Fitting an antibody to a SprT-like protein

A glutamate sits at the start of a short helix, with an aspartate beside it and another close behind. This acidic patch marks our site on a SprT-like domain-containing protein from Sphingobacteriales, and the binder is an antibody Fv. All the structures and binding outcomes here come from computation, and none has been measured.

The target sequence is: MRKQPAKMVKPANPKMDKTLKQKYKEDFAALTTLVNSFDPCGLIGSGAPPDEYDCLTHKLLSAVYNKKTLQELKDLVLHELTHHFAVLPDTATLEEPVKSRFYNNLNNLLAALENKFY

The starting binder is: VH: EVQLVESGGGLVKPGGSLRLSCAASGFTISDVRVNWVRQAPGKGLEWVGRIRRKARGGPTDYAAPVKGRFTISRDDSKNTLYLQMNSLKSEDTAVYYCTTGDLRRRGRSYFEYWGQGTLVTVSS VL: QSVLTQPPSVSGAPGQRVTISCTGSSSNIGYLPLVYWYQQLPGTAPKLIIYGNNKRPSGVPDRFSASKSGPSASLAITGLQAEDEADYYCQSPGEKNTYAAVFGTGTKVTVL

Predicted complex (target, then binder):
Amino acid sequence: MRKQPAKMVKPANPKMDKTLKQKYKEDFAALTTLVNSFDPCGLIGSGAPPDEYDCLTHKLLSAVYNKKTLQELKDLVLHELTHHFAVLPDTATLEEPVKSRFYNNLNNLLAALENKFY
Amino acid sequence: EVQLVESGGGLVKPGGSLRLSCAASGFTISDVRVNWVRQAPGKGLEWVGRIRRKARGGPTDYAAPVKGRFTISRDDSKNTLYLQMNSLKSEDTAVYYCTTGDLRRRGRSYFEYWGQGTLVTVSS
Amino acid sequence: QSVLTQPPSVSGAPGQRVTISCTGSSSNIGYLPLVYWYQQLPGTAPKLIIYGNNKRPSGVPDRFSASKSGPSASLAITGLQAEDEADYYCQSPGEKNTYAAVFGTGTKVTVL
Repeated sequence: MRKQPAKMVKPANPKMDKTLKQKYKEDFAALTTLVNSFDPCGLIGSGAPPDEYDCLTHKLLSAVYNKKTLQELKDLVLHELTHHFAVLPDTATLEEPVKSRFYNNLNNLLAALENKFY
Repeated sequence: EVQLVESGGGLVKPGGSLRLSCAASGFTISDVRVNWVRQAPGKGLEWVGRIRRKARGGPTDYAAPVKGRFTISRDDSKNTLYLQMNSLKSEDTAVYYCTTGDLRRRGRSYFEYWGQGTLVTVSS
Repeated sequence: QSVLTQPPSVSGAPGQRVTISCTGSSSNIGYLPLVYWYQQLPGTAPKLIIYGNNKRPSGVPDRFSASKSGPSASLAITGLQAEDEADYYCQSPGEKNTYAAVFGTGTKVTVL
């Protein structure tokens, strides 16, 4: 038999669409909490508003919904911190003890993402 | 072509009210954080408040000296930010700037684009 | 309430190096810098000169640089020029509870 797309062809139910929108809102809020706890630029800890990392959170959630691997999520975070936020150097590594703390916190984020969404 | 143009400054008596406008062009004001920053004559910069993106419900944040007296709003159809100032005091005398951060990176806490300011004088 | 303290003034001769300190709480002890810098020429609006990890907007010369050590940040201007005579402000991203942006007290740079 060919592929099984029939159950994915069901027309959008307005109640089902509202449920999917609510799930997205809940997932975004949960991921916001995780990204803000990670706080890779120290912005939340310095008092920036809680939507400071919204563009990172949005990209991570999209990647999670697209079933990206944990390595791909890690690469996405590092790319955004280097290019979008411009806080990681392009050509130099972080120095200890900052380096170990940063990667421990990043690994904690990735573990939380795996536990919550995978 | 990003522009921010403040208007509505002037002389007002203590206890009075005044509404400032900030007309934005070259970007959509509801897509970014927009802030008011003031500077009393001969003094330093003081942040007054902001309105956050429409996508987050447009929450507002205020500095303690103005909370309860000043209200920030925007009119998306006119691409314009407002500062309603009530119960004005002499210490509110300042040039008022509207300002915003990085338009491409959204949600930034620094201020890259500034208007030229509008003077508010609160005097008897 | 957070306070960012700067010296009221610094001066230097053309070609010299000056530094401006910005001191506050160590709330951002960690891996990345969190202090932004502005130049304000007389009669003009402030201009962002430093953001992120020692990044400069287009048009800002590389003789402006910034560093951070603990609760203290520093702006350095090397090869001091007459057009550098201005007021300089540091800024932190926010203040807990209010999310208020916090500006430093300001430093006037005089070119002798």

Numbering runs sequentially along each chain, rather than following an antibody scheme. At the outset, VH arginines face the target's D51, E52 and D54, while VL lies across target residues P40 to P50 and the loop around A86. Each step applies two edits to the running best, which is initially the starting design.

Step 1 tries VH R33K with VL G94D, and the predicted consequence is much weaker binding. VH R33 rests against target P49 and forms salt bridges with D51 and E52. Lysine keeps the charge but lacks arginine's broad, forked tip. VL G94 skims target S46 to A48, where an aspartate may not fit. The variant has no reliable pose, so either edit could be responsible.

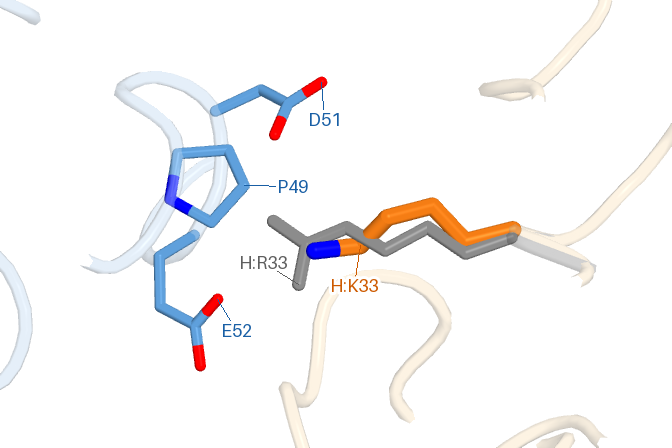
VH R33K laid onto the earlier pose near target P49, D51 and E52, with the old side chain in gray, the new one in orange and target residues in blue. In every panel, a dashed line is a polar contact in that particular model; the description keeps to bonds found in a majority of the models.

Step 2 brings VH R108L and VL N54Y, and modeling suggests the binder gains affinity. At VH 108, leucine gives up arginine's hydrogen bonds to target H84 but lies against both H84 and F85. At VL 54, an asparagine with no lasting contact becomes a tyrosine that covers target A86 and V87 and hydrogen-bonds to the L88 backbone. Both plausibly suit this largely nonpolar stretch, and both carry forward.

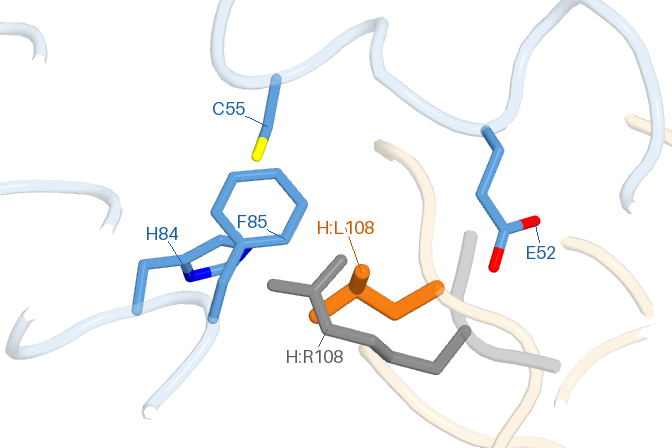
VH R108L beside target E52, C55, H84 and F85.

Introduced in step 3, VL Y51W and VL Y99S give a severely compromised predicted affinity. VL Y51, a framework residue, touches target A86, and tryptophan may be too large there. VL Y99 lies along target A48, P49 and P50, a surface that serine is too small to cover. With no dependable pose, both explanations remain guesses.

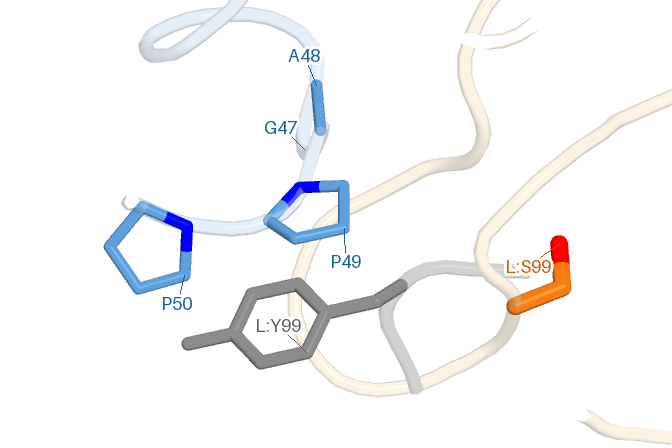
VL Y99S laid onto the earlier pose near target G47, A48, P49 and P50.

After VL N53D and VL P93L in step 4, the binder is expected to roughly match the running best. VL D53 makes a backbone hydrogen bond with target A86, and the leucine at VL 93 extends proline's contact with target L43 to S46 and A48. Meanwhile, VL L32 slips off target P40 and V87. Gains and losses may cancel, and neither edit is kept.

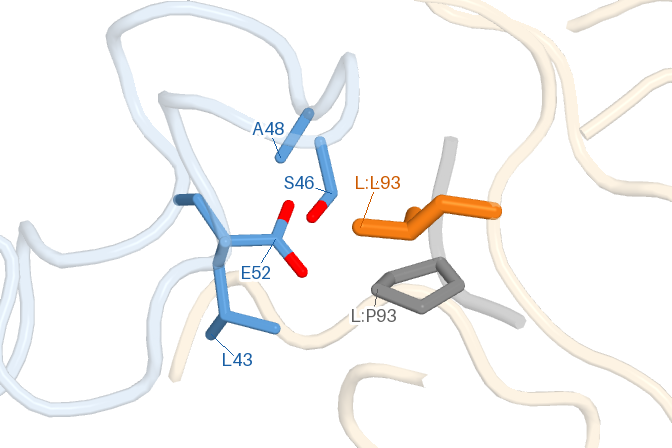
VL P93L beside target L43, S46, A48 and E52.

Step 5 pairs VL G52I with VL G94T, and computed binding weakens sharply. VL G52 grazes target F85 and A86, and VL G94 grazes S46 to A48. Glycine permits close approaches and backbone bends that branched residues resist, which may explain why no convincing pose emerges.

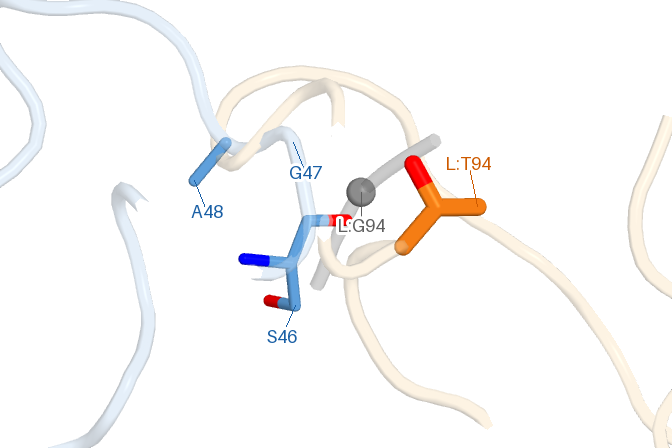
VL G94T laid onto the earlier pose near target S46, G47 and A48.

With VH S109Y and VL K55I in step 6, modeling suggests a large loss of affinity. VH S109 hydrogen-bonds to target E52 through both backbone and side chain, an arrangement that a bulky ring could disrupt. VL K55 leans on target A86. The variant's placement is too uncertain to show what either replacement does.

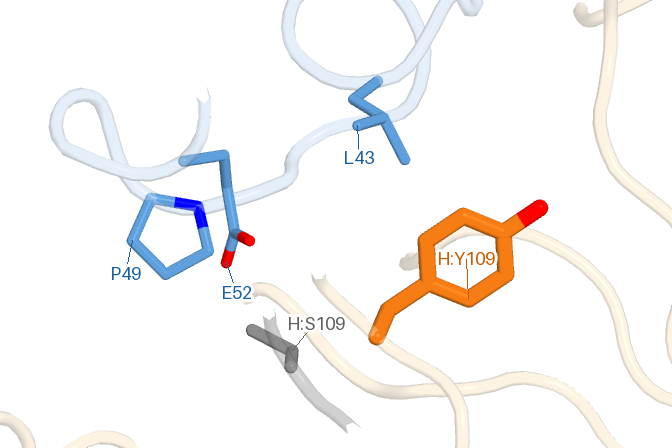
VH S109Y near target L43, P49 and E52.

Step 7 introduces VL P33V and VL E95D, and predicted affinity improves. At VL 33, valine only brushes the target around C41, much as proline does. At VL 95, the glutamate scarcely reaches the target, whereas the aspartate forms a backbone-to-backbone hydrogen bond with target G47, and neighboring VL K96 settles against G45 and G47. A better-seated loop may be the reason, and the pair joins the running best.

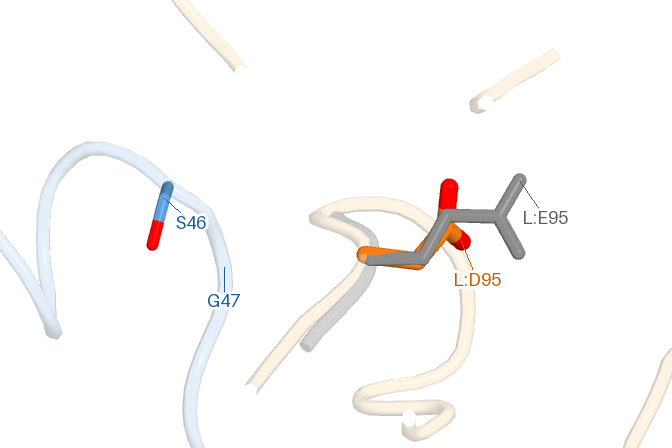
VL E95D beside target S46 and G47.

After VH R52M and VL L32P in step 8, the binder is expected to lose affinity. Methionine at VH 52 still touches target P49 but cannot keep the salt bridge to D51, although VH R53 picks one up. Proline at VL 32 trades target V87 for P40 and C41, and VL D95 loses its bond to target G47. Lost charge or shifted loops could each be the cost, and the edits are dropped.

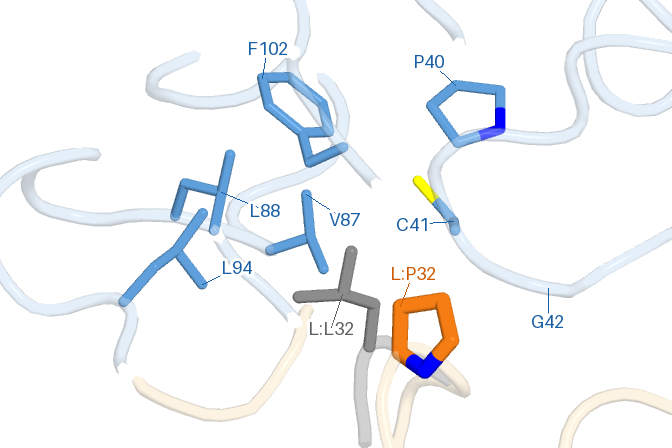
VL L32P among target P40, C41, V87, L88 and F102.

Step 9 makes VH R106P and VL L34I, with binding predicted to be largely preserved. Isoleucine at VL 34 meets the same target residues as leucine: C41, L43, F85 and V87. Proline at VH 106 gives up most of arginine's contact with target C55, which suggests that this contact matters little. The running best stays.

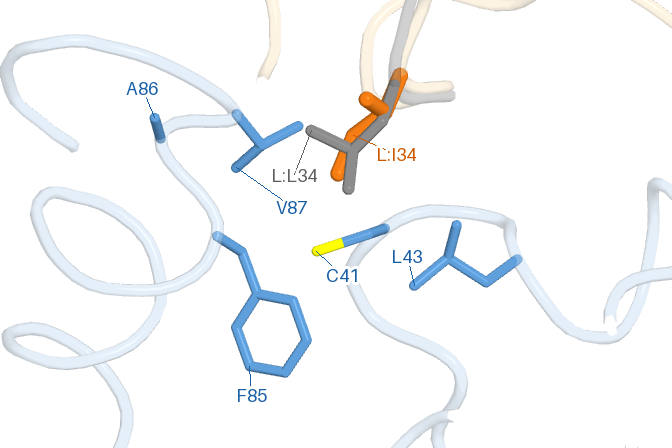
VL L34I beside target C41, L43, F85 and V87.

For VH R53S with VL Y99P in step 10, modeling suggests a steep fall in affinity. Serine cannot reproduce the salt bridge from VH R53 to target D54, and proline removes the aromatic ring that covers target A48 to P50. No trustworthy pose remains. Both replacements tried for VL Y99 fare badly, though each has a partner edit that may share the blame.

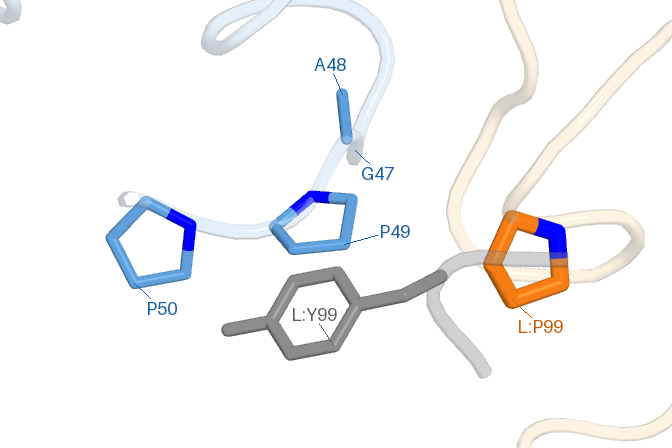
VL Y99P near target G47, A48, P49 and P50.

Introduced in step 11, VL Y31L and VL G52R leave predicted affinity far lower. Tyrosine at VL 31 reaches target L94 and V98, while leucine finds no stable contact. Arginine at VL 52 does engage target F85 and A86, even bonding to the F85 backbone, but neighboring VL N53 loses its backbone bond to target A86. As in step 5, a side chain at VL 52 may crowd the loop.

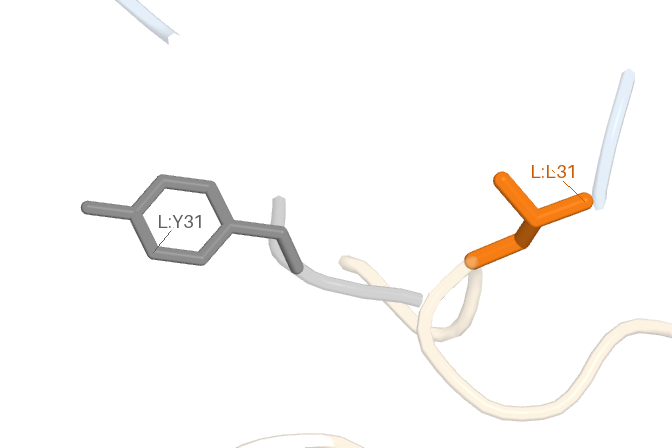
VL Y31L, with the old binder laid onto the new pose and no target residue close enough to draw.

After VL L34P and VL K55I in step 12, the binder is expected to show a large gain over the running best. Proline at VL 34 keeps target L43 and V87 but lets go of C41 and F85. Isoleucine at VL 55 adds target H83 to the A86 contact, and VH R105 gains hydrogen bonds to the backbone of target H83 and H84. A snugger fit at this helix end may be the benefit, and both edits stay. Since VL K55I also appears in step 6, VH S109Y now looks the likelier cause of that loss.

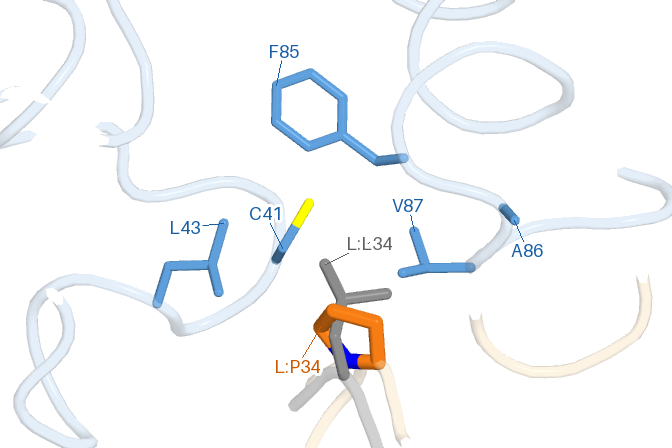
VL L34P beside target C41, L43, F85 and V87.

Step 13 tries VH L108W and VL V33Y, and the predicted consequence is greatly weakened binding. Tryptophan at VH 108 keeps target E52 but loses H84 and F85. Tyrosine at VL 33 reaches target G45 and S46, but the backbone bond that valine now makes with C41 disappears. VH R105 also loses its bond to target H84, so the added bulk seems to unseat existing contacts.

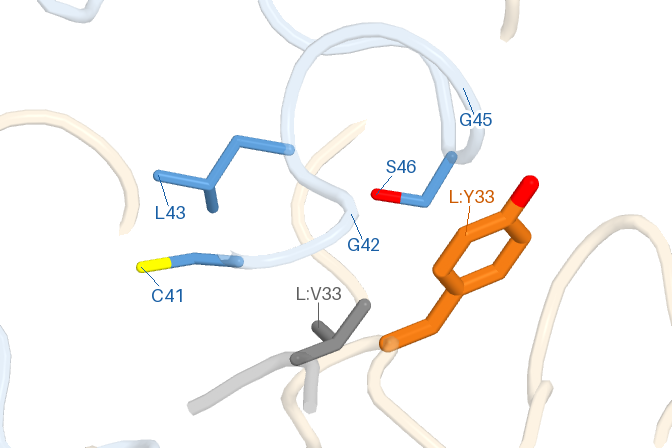
VL V33Y beside target C41, G42, G45 and S46.

Upon VL P34V and VL D95I in step 14, modeled affinity drops a long way. Valine at VL 34 retains target L43 and V87 and adds C41, which does not explain the drop. More suggestively, isoleucine at VL 95 loses the backbone bond to target G47, and VH R105 comes away from target H83 and H84. Either edit might cause that shift.

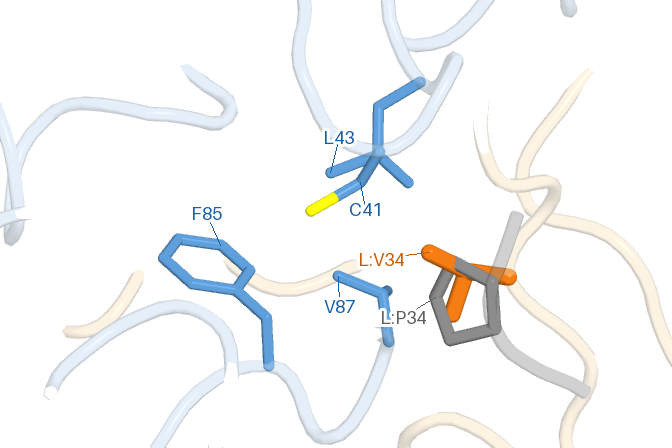
VL P34V beside target C41, L43, F85 and V87.

Step 15 introduces VH R56Y and VL Y31G, and predicted affinity declines. Tyrosine at VH 56 stays against target D51, but a neutral hydrogen bond replaces the salt bridge to D54. Glycine at VL 31 abandons the tyrosine's contacts, by now with target C41, G42, V98 and R101. Both losses could contribute, and neither edit is kept.

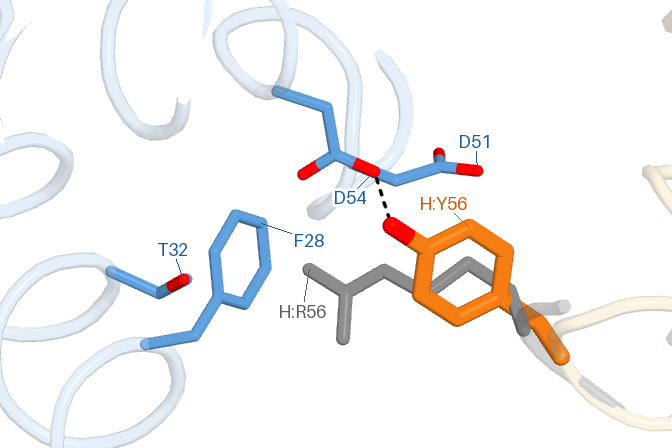
VH R56Y near target F28, T32, D51 and D54.

The best design is therefore the one from step 12, carrying VH R108L and VL P33V, L34P, N54Y, K55I and E95D. It is predicted to bind far better than the start, with a confidently modeled interface.

Its sequence is: VH: EVQLVESGGGLVKPGGSLRLSCAASGFTISDVRVNWVRQAPGKGLEWVGRIRRKARGGPTDYAAPVKGRFTISRDDSKNTLYLQMNSLKSEDTAVYYCTTGDLRRRGLSYFEYWGQGTLVTVSS VL: QSVLTQPPSVSGAPGQRVTISCTGSSSNIGYLVPVYWYQQLPGTAPKLIIYGNYIRPSGVPDRFSASKSGPSASLAITGLQAEDEADYYCQSPGDKNTYAAVFGTGTKVTVL

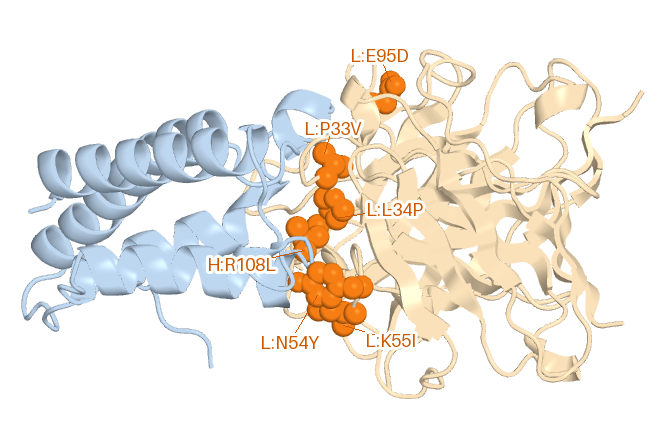
The whole final complex, with the target in pale blue, the binder in pale orange and side chains that differ from the start as orange spheres.

So what does this target want? Because edits come in pairs, the lessons for single positions are inferences. The predictions favor arginines at VH 33, 52, 53 and 56 against the target's acidic D51, E52 and D54, with a small serine at VH 109 bonding to E52. Along target H83 to P89, they favor nonpolar cover from VH L108, VL Y54 and VL I55, plus backbone hydrogen bonds from VH R105. Tyrosines suit VL 31, near target V98 and R101, and VL 99, over target A48 to P50. Compact VL V33, P34 and D95 suit the stretch from target C41 to G47.

The predictions argue against removing those arginines or tyrosines, replacing the glycines at VL 52 and 94, or putting large rings at VH 108, VH 109 or VL 33. Above all, they favor new contacts that leave the existing backbone hydrogen bonds in place.